User: The target is 8-oxo-dGTP diphosphatase from Caldimicrobium.

Target sequence: MKKWTVVAGLIEKDGRILLVKRPKEKIDGGKWEFPGGKVEPGESLFSALKRELKEELGIEVLSAKPYLSTHGKAKDIEFELHLFRVESFLGEPKPLEAESSSFFTLDEALSLPLCEADEKLLKMLR

Starting binder sequence: MLKELYEQAKSNHDDAGLGKLKNGDYILALYDEKDEAYITAVARKDDNGEWSFFVDMLTEEELKEKFGIENPEEFFKTVSEEDIN

This is the structural model for those sequences.
């Protein structure tokens, strides 16, 4: 069983939160999740968050704080998901790697096909 | 810290509640009727000294197994918001 550390960003706009849809060809393809990705060896959580959000959304995170975390499992991978509240950033989010992205209210988000770990976090936030 | 998350949860969920674990830590819970389980949050300090809230979804049986909580409905009414620092 592989074990990863994953970081993600909670990006809010006008009472809505940004989610991304996983590409159909990947594990859990078609499911929605918070934008983020795997922490690389030797990388701090904040550095991983900045790198992942630049790669996935094209934004430059200026400040973010740890917020929620949870344990998750996908196929043969166990992971800890660390959700950061993104306080400020430069640029406009675009789905550079995901199939799509959109801002949702929490009620709308919980009606989507969600990755399991992300669903737990959304239920705490609603 | 946990107080702020509780206030947010309570504003959206009348049944959000607080309890105190045997180790002295506080735990927030709200009940999810769809999955018939409690969504819980416990304050957790990482290796860098940063606080976050560890979220889990636990059935009544899992609450008993993990925390020794026999009656969640009563347990999560035992702590008021004012008892949290």
């Amino acid at each position: 069983m592989k074990k990863w550390t994953v970081v993600a960003g909670l990006i809010e706009k006008d009472g809505r939160i940004l989610l991304v849809k996983r590409p159909k060809e990947k594990i859990d393809g078609g499911k929605w999740e918070f934008p983020g990705g795997k922490v690389e060896p030797g990388e701090s959580l904040f550095s991983a968050l900045k790198r992942e959000l630049k790669e996935e959304l094209g934004i430059e995170v200026l400040s973010a704080k740890p917020y929620l975390s949870t344990h998750g499992k996908a196929k043969d991978i166990e992971f800890e998901l660390h959700l950061f509240r993104v306080e400020s950033f430069l640029g406009e989010p675009k789905p550079l790697e995901a199939e799509s992205s959109s801002f949702f209210t929490l009620d709308e988000a919980l009606s989507l096909p969600l990755c399991e770990a992300d669903e737990k976090l959304l239920k705490m936030l609603r | 810290m946990l107080k702020e998350l509780y206030e947010q949860a309570k504003s959206n969920h009348d049944d959000a509640g607080l309890g105190k674990l045997k180790n002295g830590d506080y735990i927030l819970a709200l009940y999810d009727e769809k999955d018939e389980a409690y969504i819980t949050a416990v304050a957790r300090k990482d290796d860098n000294g940063e606080w976050s809230f560890f979220v889990d979804m636990l059935t009544e049986e899992e609450l008993k197994e993990k925390f020794g909580i026999e009656n969640p409905e009563e347990f999560f009414k035992t702590v008021s918001e004012e008892d949290i620092n």

Model: All structures and binding outcomes here are computed predictions, not measurements.

User: In the first round, what's the likely effect of mutating the binder's isoleucine 39 to histidine and valine 55 to isoleucine?

Model: Likely a large loss in binding, so the starting design remains the current lead. Ile39 rests against the target's Lys123 and Met124, whereas His39 keeps only Lys123, and the binder's Leu28 also loses Met124. Ile55 retains the valine's contacts. A polar ring may suit this greasy patch poorly, or the larger Ile55 may crowd it.

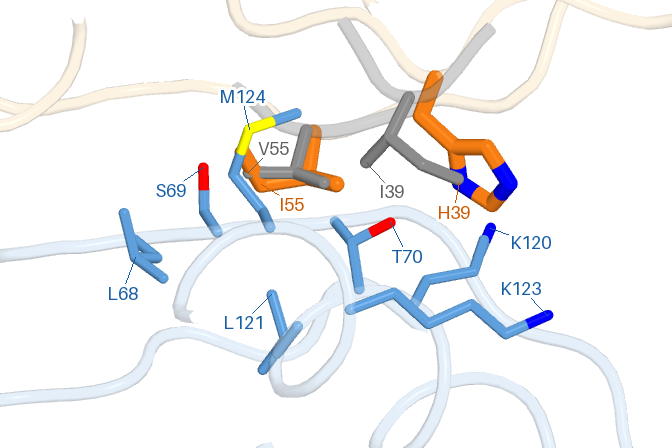
Isoleucine 39 to histidine and valine 55 to isoleucine near the target's Leu68, Lys123 and Met124, with old side chains gray, new ones orange and target residues blue. Here and below, any dashes link polar atoms that lie close in one sampled model; the text goes by what most predictions agree on, which may be fewer bonds.

User: Does aspartate 32 to serine leave binding unchanged?

Model: Yes, essentially unchanged in the prediction. Asp32 forms a salt bridge with the target's Lys123, while serine makes no lasting contact. The binder's Asp35 also pairs with that lysine, which may cushion the loss.

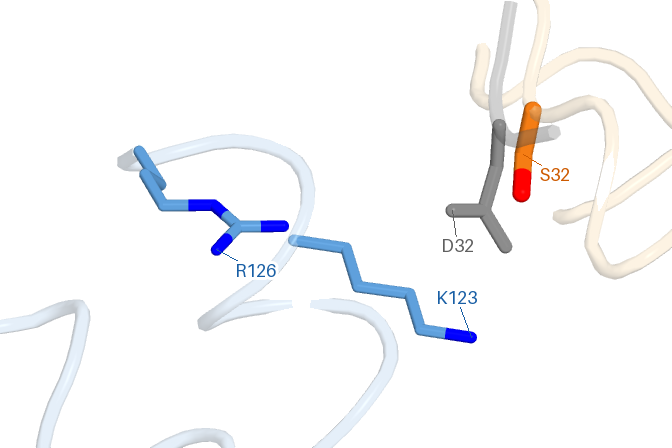
Aspartate 32 to serine, with the target's Lys123 and Arg126.

User: If phenylalanine 53 to tyrosine went into the binder, would the complex be more or less stable?

Model: About equally stable, as modelled. Phe53 lies on the binder's fourth strand, which hydrogen-bonds backbone to backbone with the target's Tyr67 and Ser69, and it leans on the target's Leu68. Tyrosine preserves all this and adds packing against Tyr67, without evident benefit.

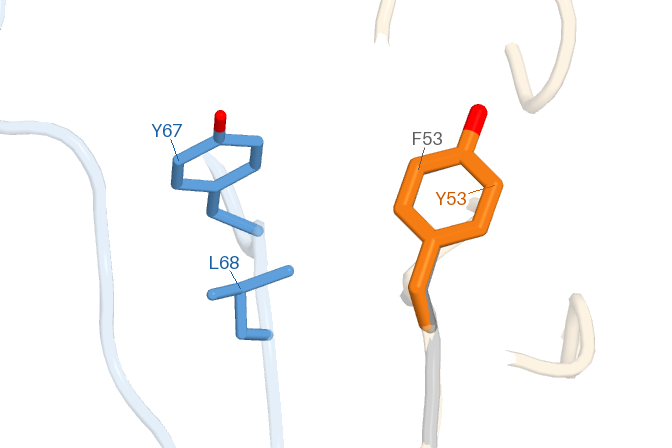
Phenylalanine 53 to tyrosine, with the target's Tyr67 and Leu68.

User: Does phenylalanine 53 to serine make this a weaker binder?

Model: No, predicted binding is about the same. Serine gives up the target's Leu68 but keeps the backbone bonds, while the binder's Ser52 picks up Leu68 and a hydrogen bond to the target's Ser69. The ring appears dispensable.

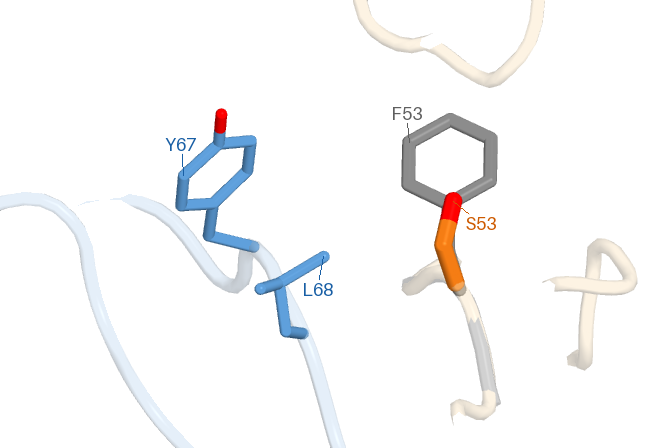
Phenylalanine 53 to serine, with the target's Tyr67 and Leu68.

User: With phenylalanine 53 to tryptophan and methionine 57 to tryptophan, which way does binding move?

Model: Sharply downward, by prediction. Trp53 keeps the old contacts, and Trp57 extends methionine's contact with the target's Lys120 to Glu119 and Lys123. However, the binder's Leu5 loses the target's Met124. The added bulk may disturb the fit, though neither mutation can be singled out.

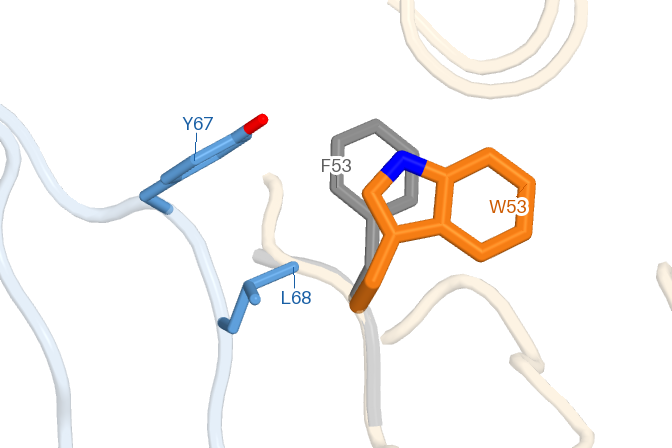
Phenylalanine 53 to tryptophan, with the target's Tyr67 and Leu68.

User: What's the likely effect of glutamate 7 to arginine?

Model: Likely a gain in binding, and this variant becomes the current lead. Neither residue, on the binder's first helix, steadily touches the target, so contacts don't explain it. Reversing the charge might help the helix or longer-range electrostatics.

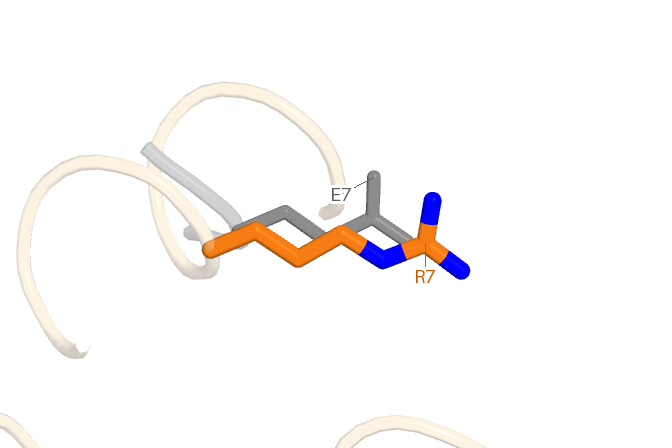
Glutamate 7 to arginine, with no target residue close enough to draw.

User: On that new lead, does leucine 5 to proline leave binding unchanged?

Model: No, predicted binding falls steeply. Leu5 sits against the target's Met124, and proline touches Tyr67 and Leu68 as well. But proline lacks the backbone hydrogen that helical bonding uses, so it may distort the first helix.

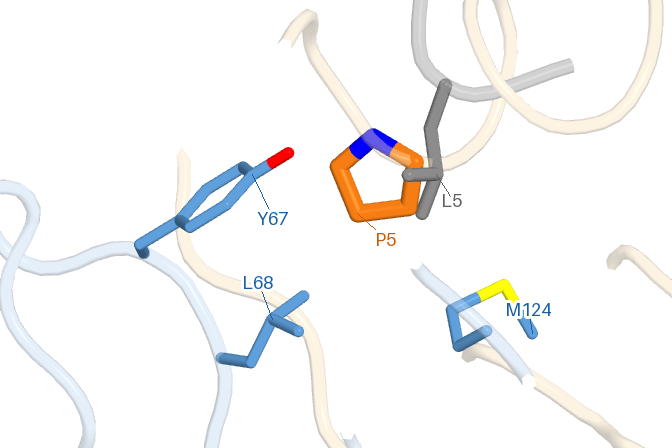
Leucine 5 to proline, with the target's Tyr67, Leu68 and Met124.

User: Would phenylalanine 54 to valine make the complex more or less stable?

Model: Less stable, as computed. Phe54 covers Thr70 and His71 on the target's strand, whereas valine only grazes Ser69. The salt bridge from the binder's Arg44 to the target's Glu80 also disappears. Valine is probably too short here.

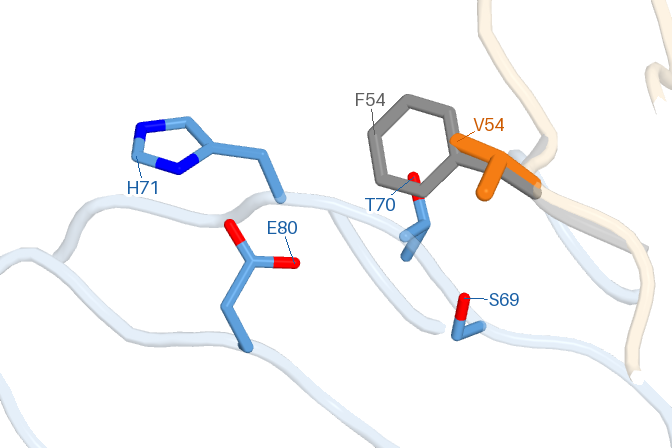
Phenylalanine 54 to valine, with the target's Ser69, Thr70, His71 and Glu80.

User: Does glutamate 50 to asparagine weaken binding?

Model: No, the prediction barely moves. Both residues rest on the target's Pro66, a contact that seems to need no charge.

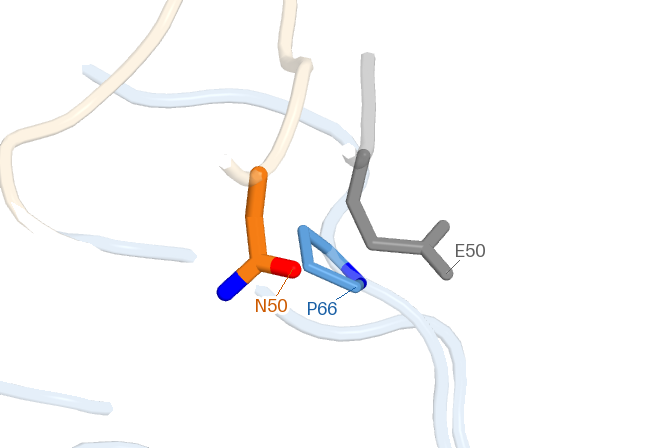
Glutamate 50 to asparagine, with the target's Pro66.

User: For leucine 5 to valine, what is the direction of any change?

Model: Downward: predicted binding deteriorates greatly. Valine falls short of the target's Met124, and the binder's Gln8 loses its hydrogen bond to the target's Leu125 backbone. Being shorter than leucine and less comfortable in helices, valine may compromise both reach and shape.

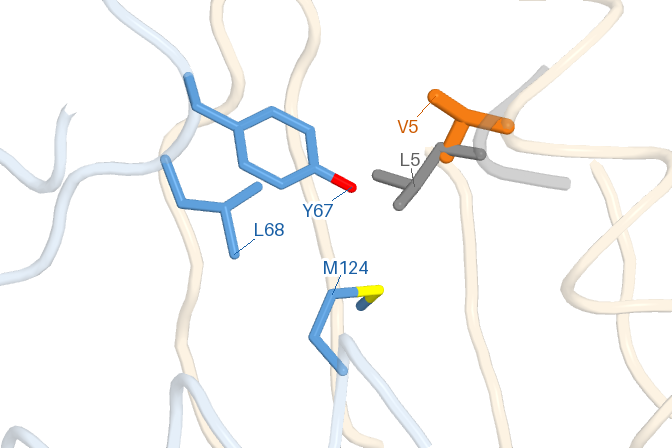
Leucine 5 to valine, with the target's Tyr67, Leu68 and Met124.

User: What's the likely effect of histidine 13 to alanine?

Model: Likely a loss in binding. His13, in the loop after the first helix, hydrogen-bonds to the backbone of the target's terminal Arg126. Alanine's side chain cannot. The binder's Asn12 gains a bond to that backbone, but apparently doesn't fully compensate.

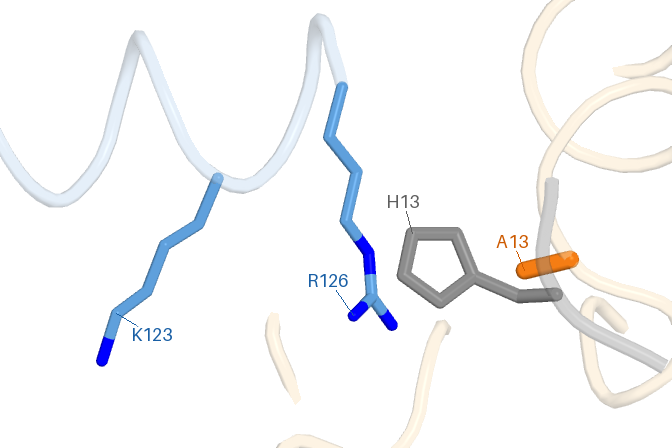
Histidine 13 to alanine, with the target's Lys123 and Arg126.

User: Does leucine 5 to glutamine leave binding unchanged this round?

Model: No, modelled binding goes down, though less than with proline or valine. Glutamine trades packing on the target's Met124 for a hydrogen bond to Tyr67. It suits a helix, which may limit the damage, but seems a poor substitute for a hydrophobic contact.

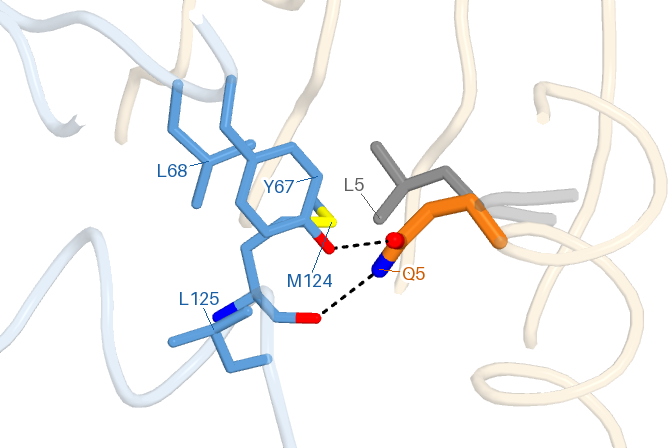
Leucine 5 to glutamine, with the target's Tyr67, Leu68, Met124 and Leu125.

User: With leucine 28 to phenylalanine and aspartate 35 to glutamate, is the complex more or less stable?

Model: Much less stable, in the prediction. Phe28 meets the target's Met124 more fully than leucine does, but Glu35 loses aspartate's salt bridge to the target's Lys123, and the binder's Asp32 stops packing against that lysine. Either weaker pairing or crowding by the ring could be responsible.

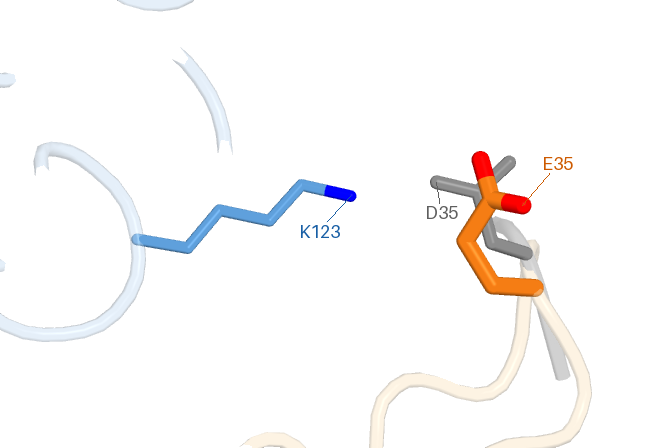
Aspartate 35 to glutamate, with the target's Lys123.

User: Does leucine 30 to phenylalanine make this a weaker binder?

Model: No, a stronger one by prediction, and it becomes the current lead. Leu30, on the binder's second strand, only brushes the target's Lys123 and Met124. Phenylalanine settles against Met124, plausibly filling spare room, and aromatic rings pair well with methionine's sulfur.

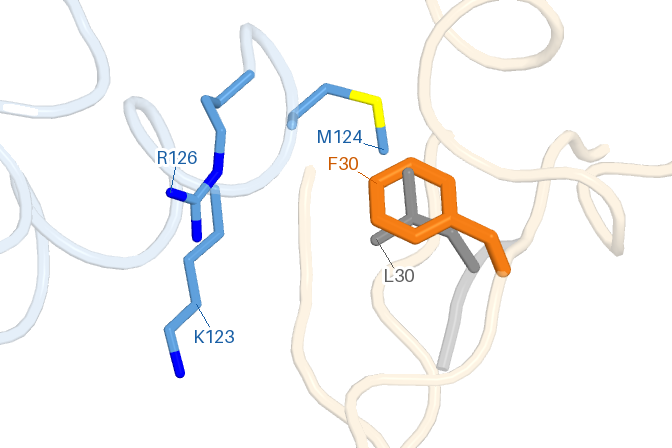
Leucine 30 to phenylalanine, with the target's Lys123, Met124 and Arg126.

User: Which way does binding go with isoleucine 39 to aspartate and valine 55 to tyrosine?

Model: Far downward in the prediction, with no reliable bound arrangement from which to read new contacts. In the current lead, Ile39 touches the target's Lys123 and Met124, and Val55 nestles among its Leu68, Lys120, Leu121 and Met124. A charge or a large ring could each disrupt this hydrophobic cluster.

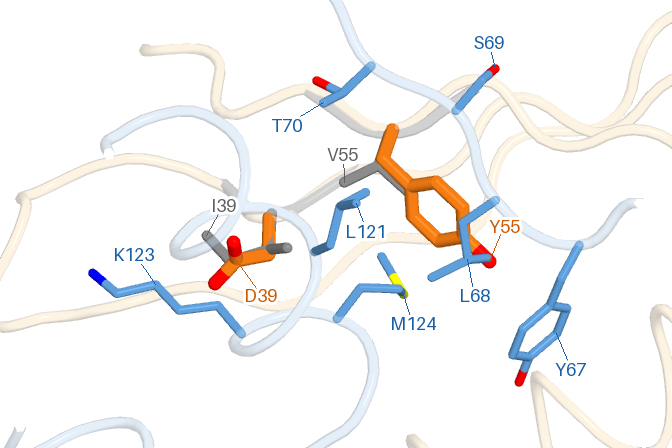
Isoleucine 39 to aspartate and valine 55 to tyrosine, laid onto the earlier design's pose near the target's Leu68, Leu121, Lys123 and Met124.

User: What's the likely effect of glutamate 36 to lysine?

Model: Likely no real change. Neither residue, on the binder's third strand, holds a contact with the target, so this charge seems to matter little.

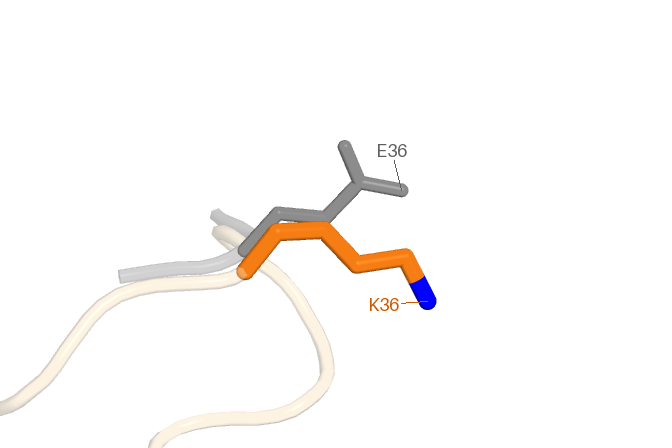
Glutamate 36 to lysine, with no target residue close enough to draw.

User: Do tyrosine 6 to leucine and phenylalanine 53 to isoleucine together leave binding unchanged?

Model: No, predicted binding goes up, and both enter the current lead. Position 6 has no steady target contact either way. Ile53 keeps the target's Leu68 and bonds to Ser69 through its backbone, no longer to Tyr67, while the binder's Leu28 now packs against the target's Met124. Isoleucine suits strands and leucine suits helices, so either could contribute.

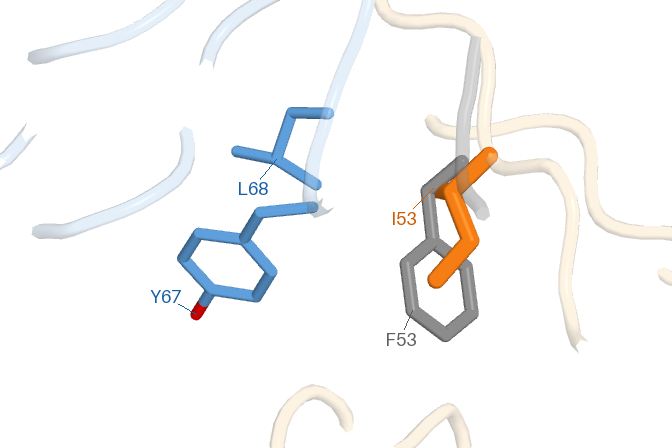
Phenylalanine 53 to isoleucine, with the target's Tyr67 and Leu68.

User: Would isoleucine 53 to tyrosine make that complex more or less stable?

Model: Far less stable, as modelled. Tyrosine still touches the target's Leu68 but loses some backbone bonding to Ser69, a small change that hardly explains the drop. It was neutral against phenylalanine earlier, so isoleucine may fit better than either ring, or the intervening mutations may have changed what fits.

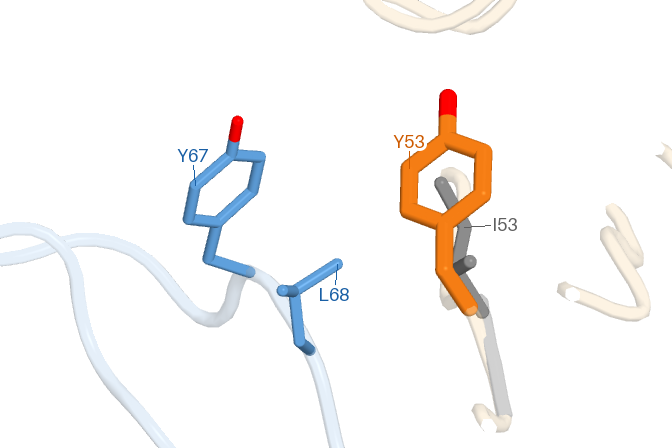
Isoleucine 53 to tyrosine, with the target's Tyr67 and Leu68.

User: Do isoleucine 39 to threonine and phenylalanine 54 to leucine weaken binding?

Model: No, computed binding is about the same, and the current lead stands. Thr39, branched like isoleucine, keeps the target's Lys123 and Met124. Leu54 lets go of the target's Ser69 but still reaches Thr70 and His71, which valine does not.

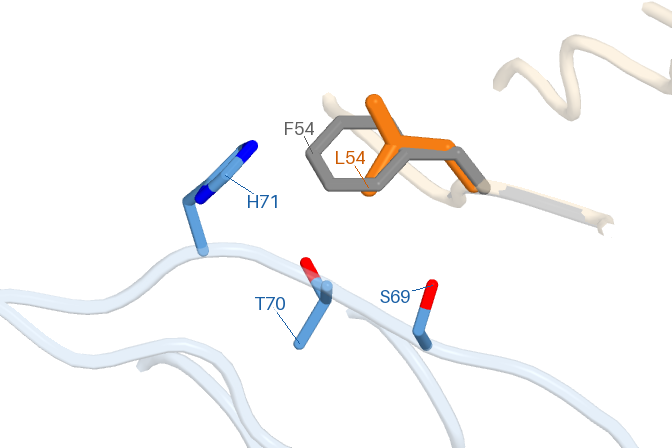
Phenylalanine 54 to leucine, with the target's Ser69, Thr70 and His71.

User: Which design is best overall?

Model: The one carrying tyrosine 6 to leucine, glutamate 7 to arginine, leucine 30 to phenylalanine and phenylalanine 53 to isoleucine. Its predicted binding is far better than the starting design's, with a confidently modelled interface.

Final sequence: MLKELLRQAKSNHDDAGLGKLKNGDYILAFYDEKDEAYITAVARKDDNGEWSIFVDMLTEEELKEKFGIENPEEFFKTVSEEDIN

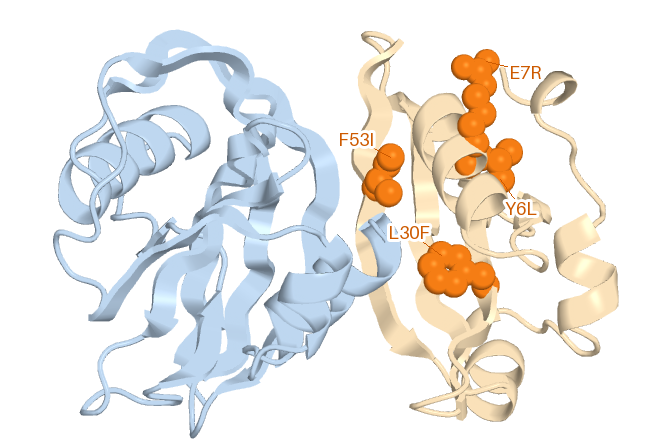
The whole final complex, with the target pale blue, the binder pale orange and side chains that differ from the start as orange spheres.

User: What does this target want from a binder?

Model: The predictions favor a strand paired with the target's strand around Ser69, plus hydrophobic cover for the target's Met124 from the binder's Leu5, Leu28, Phe30, Ile39, Ala41 and Val55. Position 5 prefers leucine, and position 30 benefits from an aromatic ring. Position 53 does well with isoleucine in the final setting, and position 54 needs enough length to reach the target's Thr70 and His71.

Around the rim, they favor the binder's His13 bonding to the target's Arg126 backbone. Acidic binder residues pair with the target's Lys120 and Lys123, though Asp32 is replaceable. Arg7 is favored without any direct contact.

They disfavor proline, valine or glutamine at binder position 5, alanine at 13, valine at 54 and, in the final setting, tyrosine at 53. More tentatively, since these changes come in pairs, they argue against histidine or aspartate at 39, added bulk at 28, 55 or 57, tryptophan at 53 and glutamate at 35.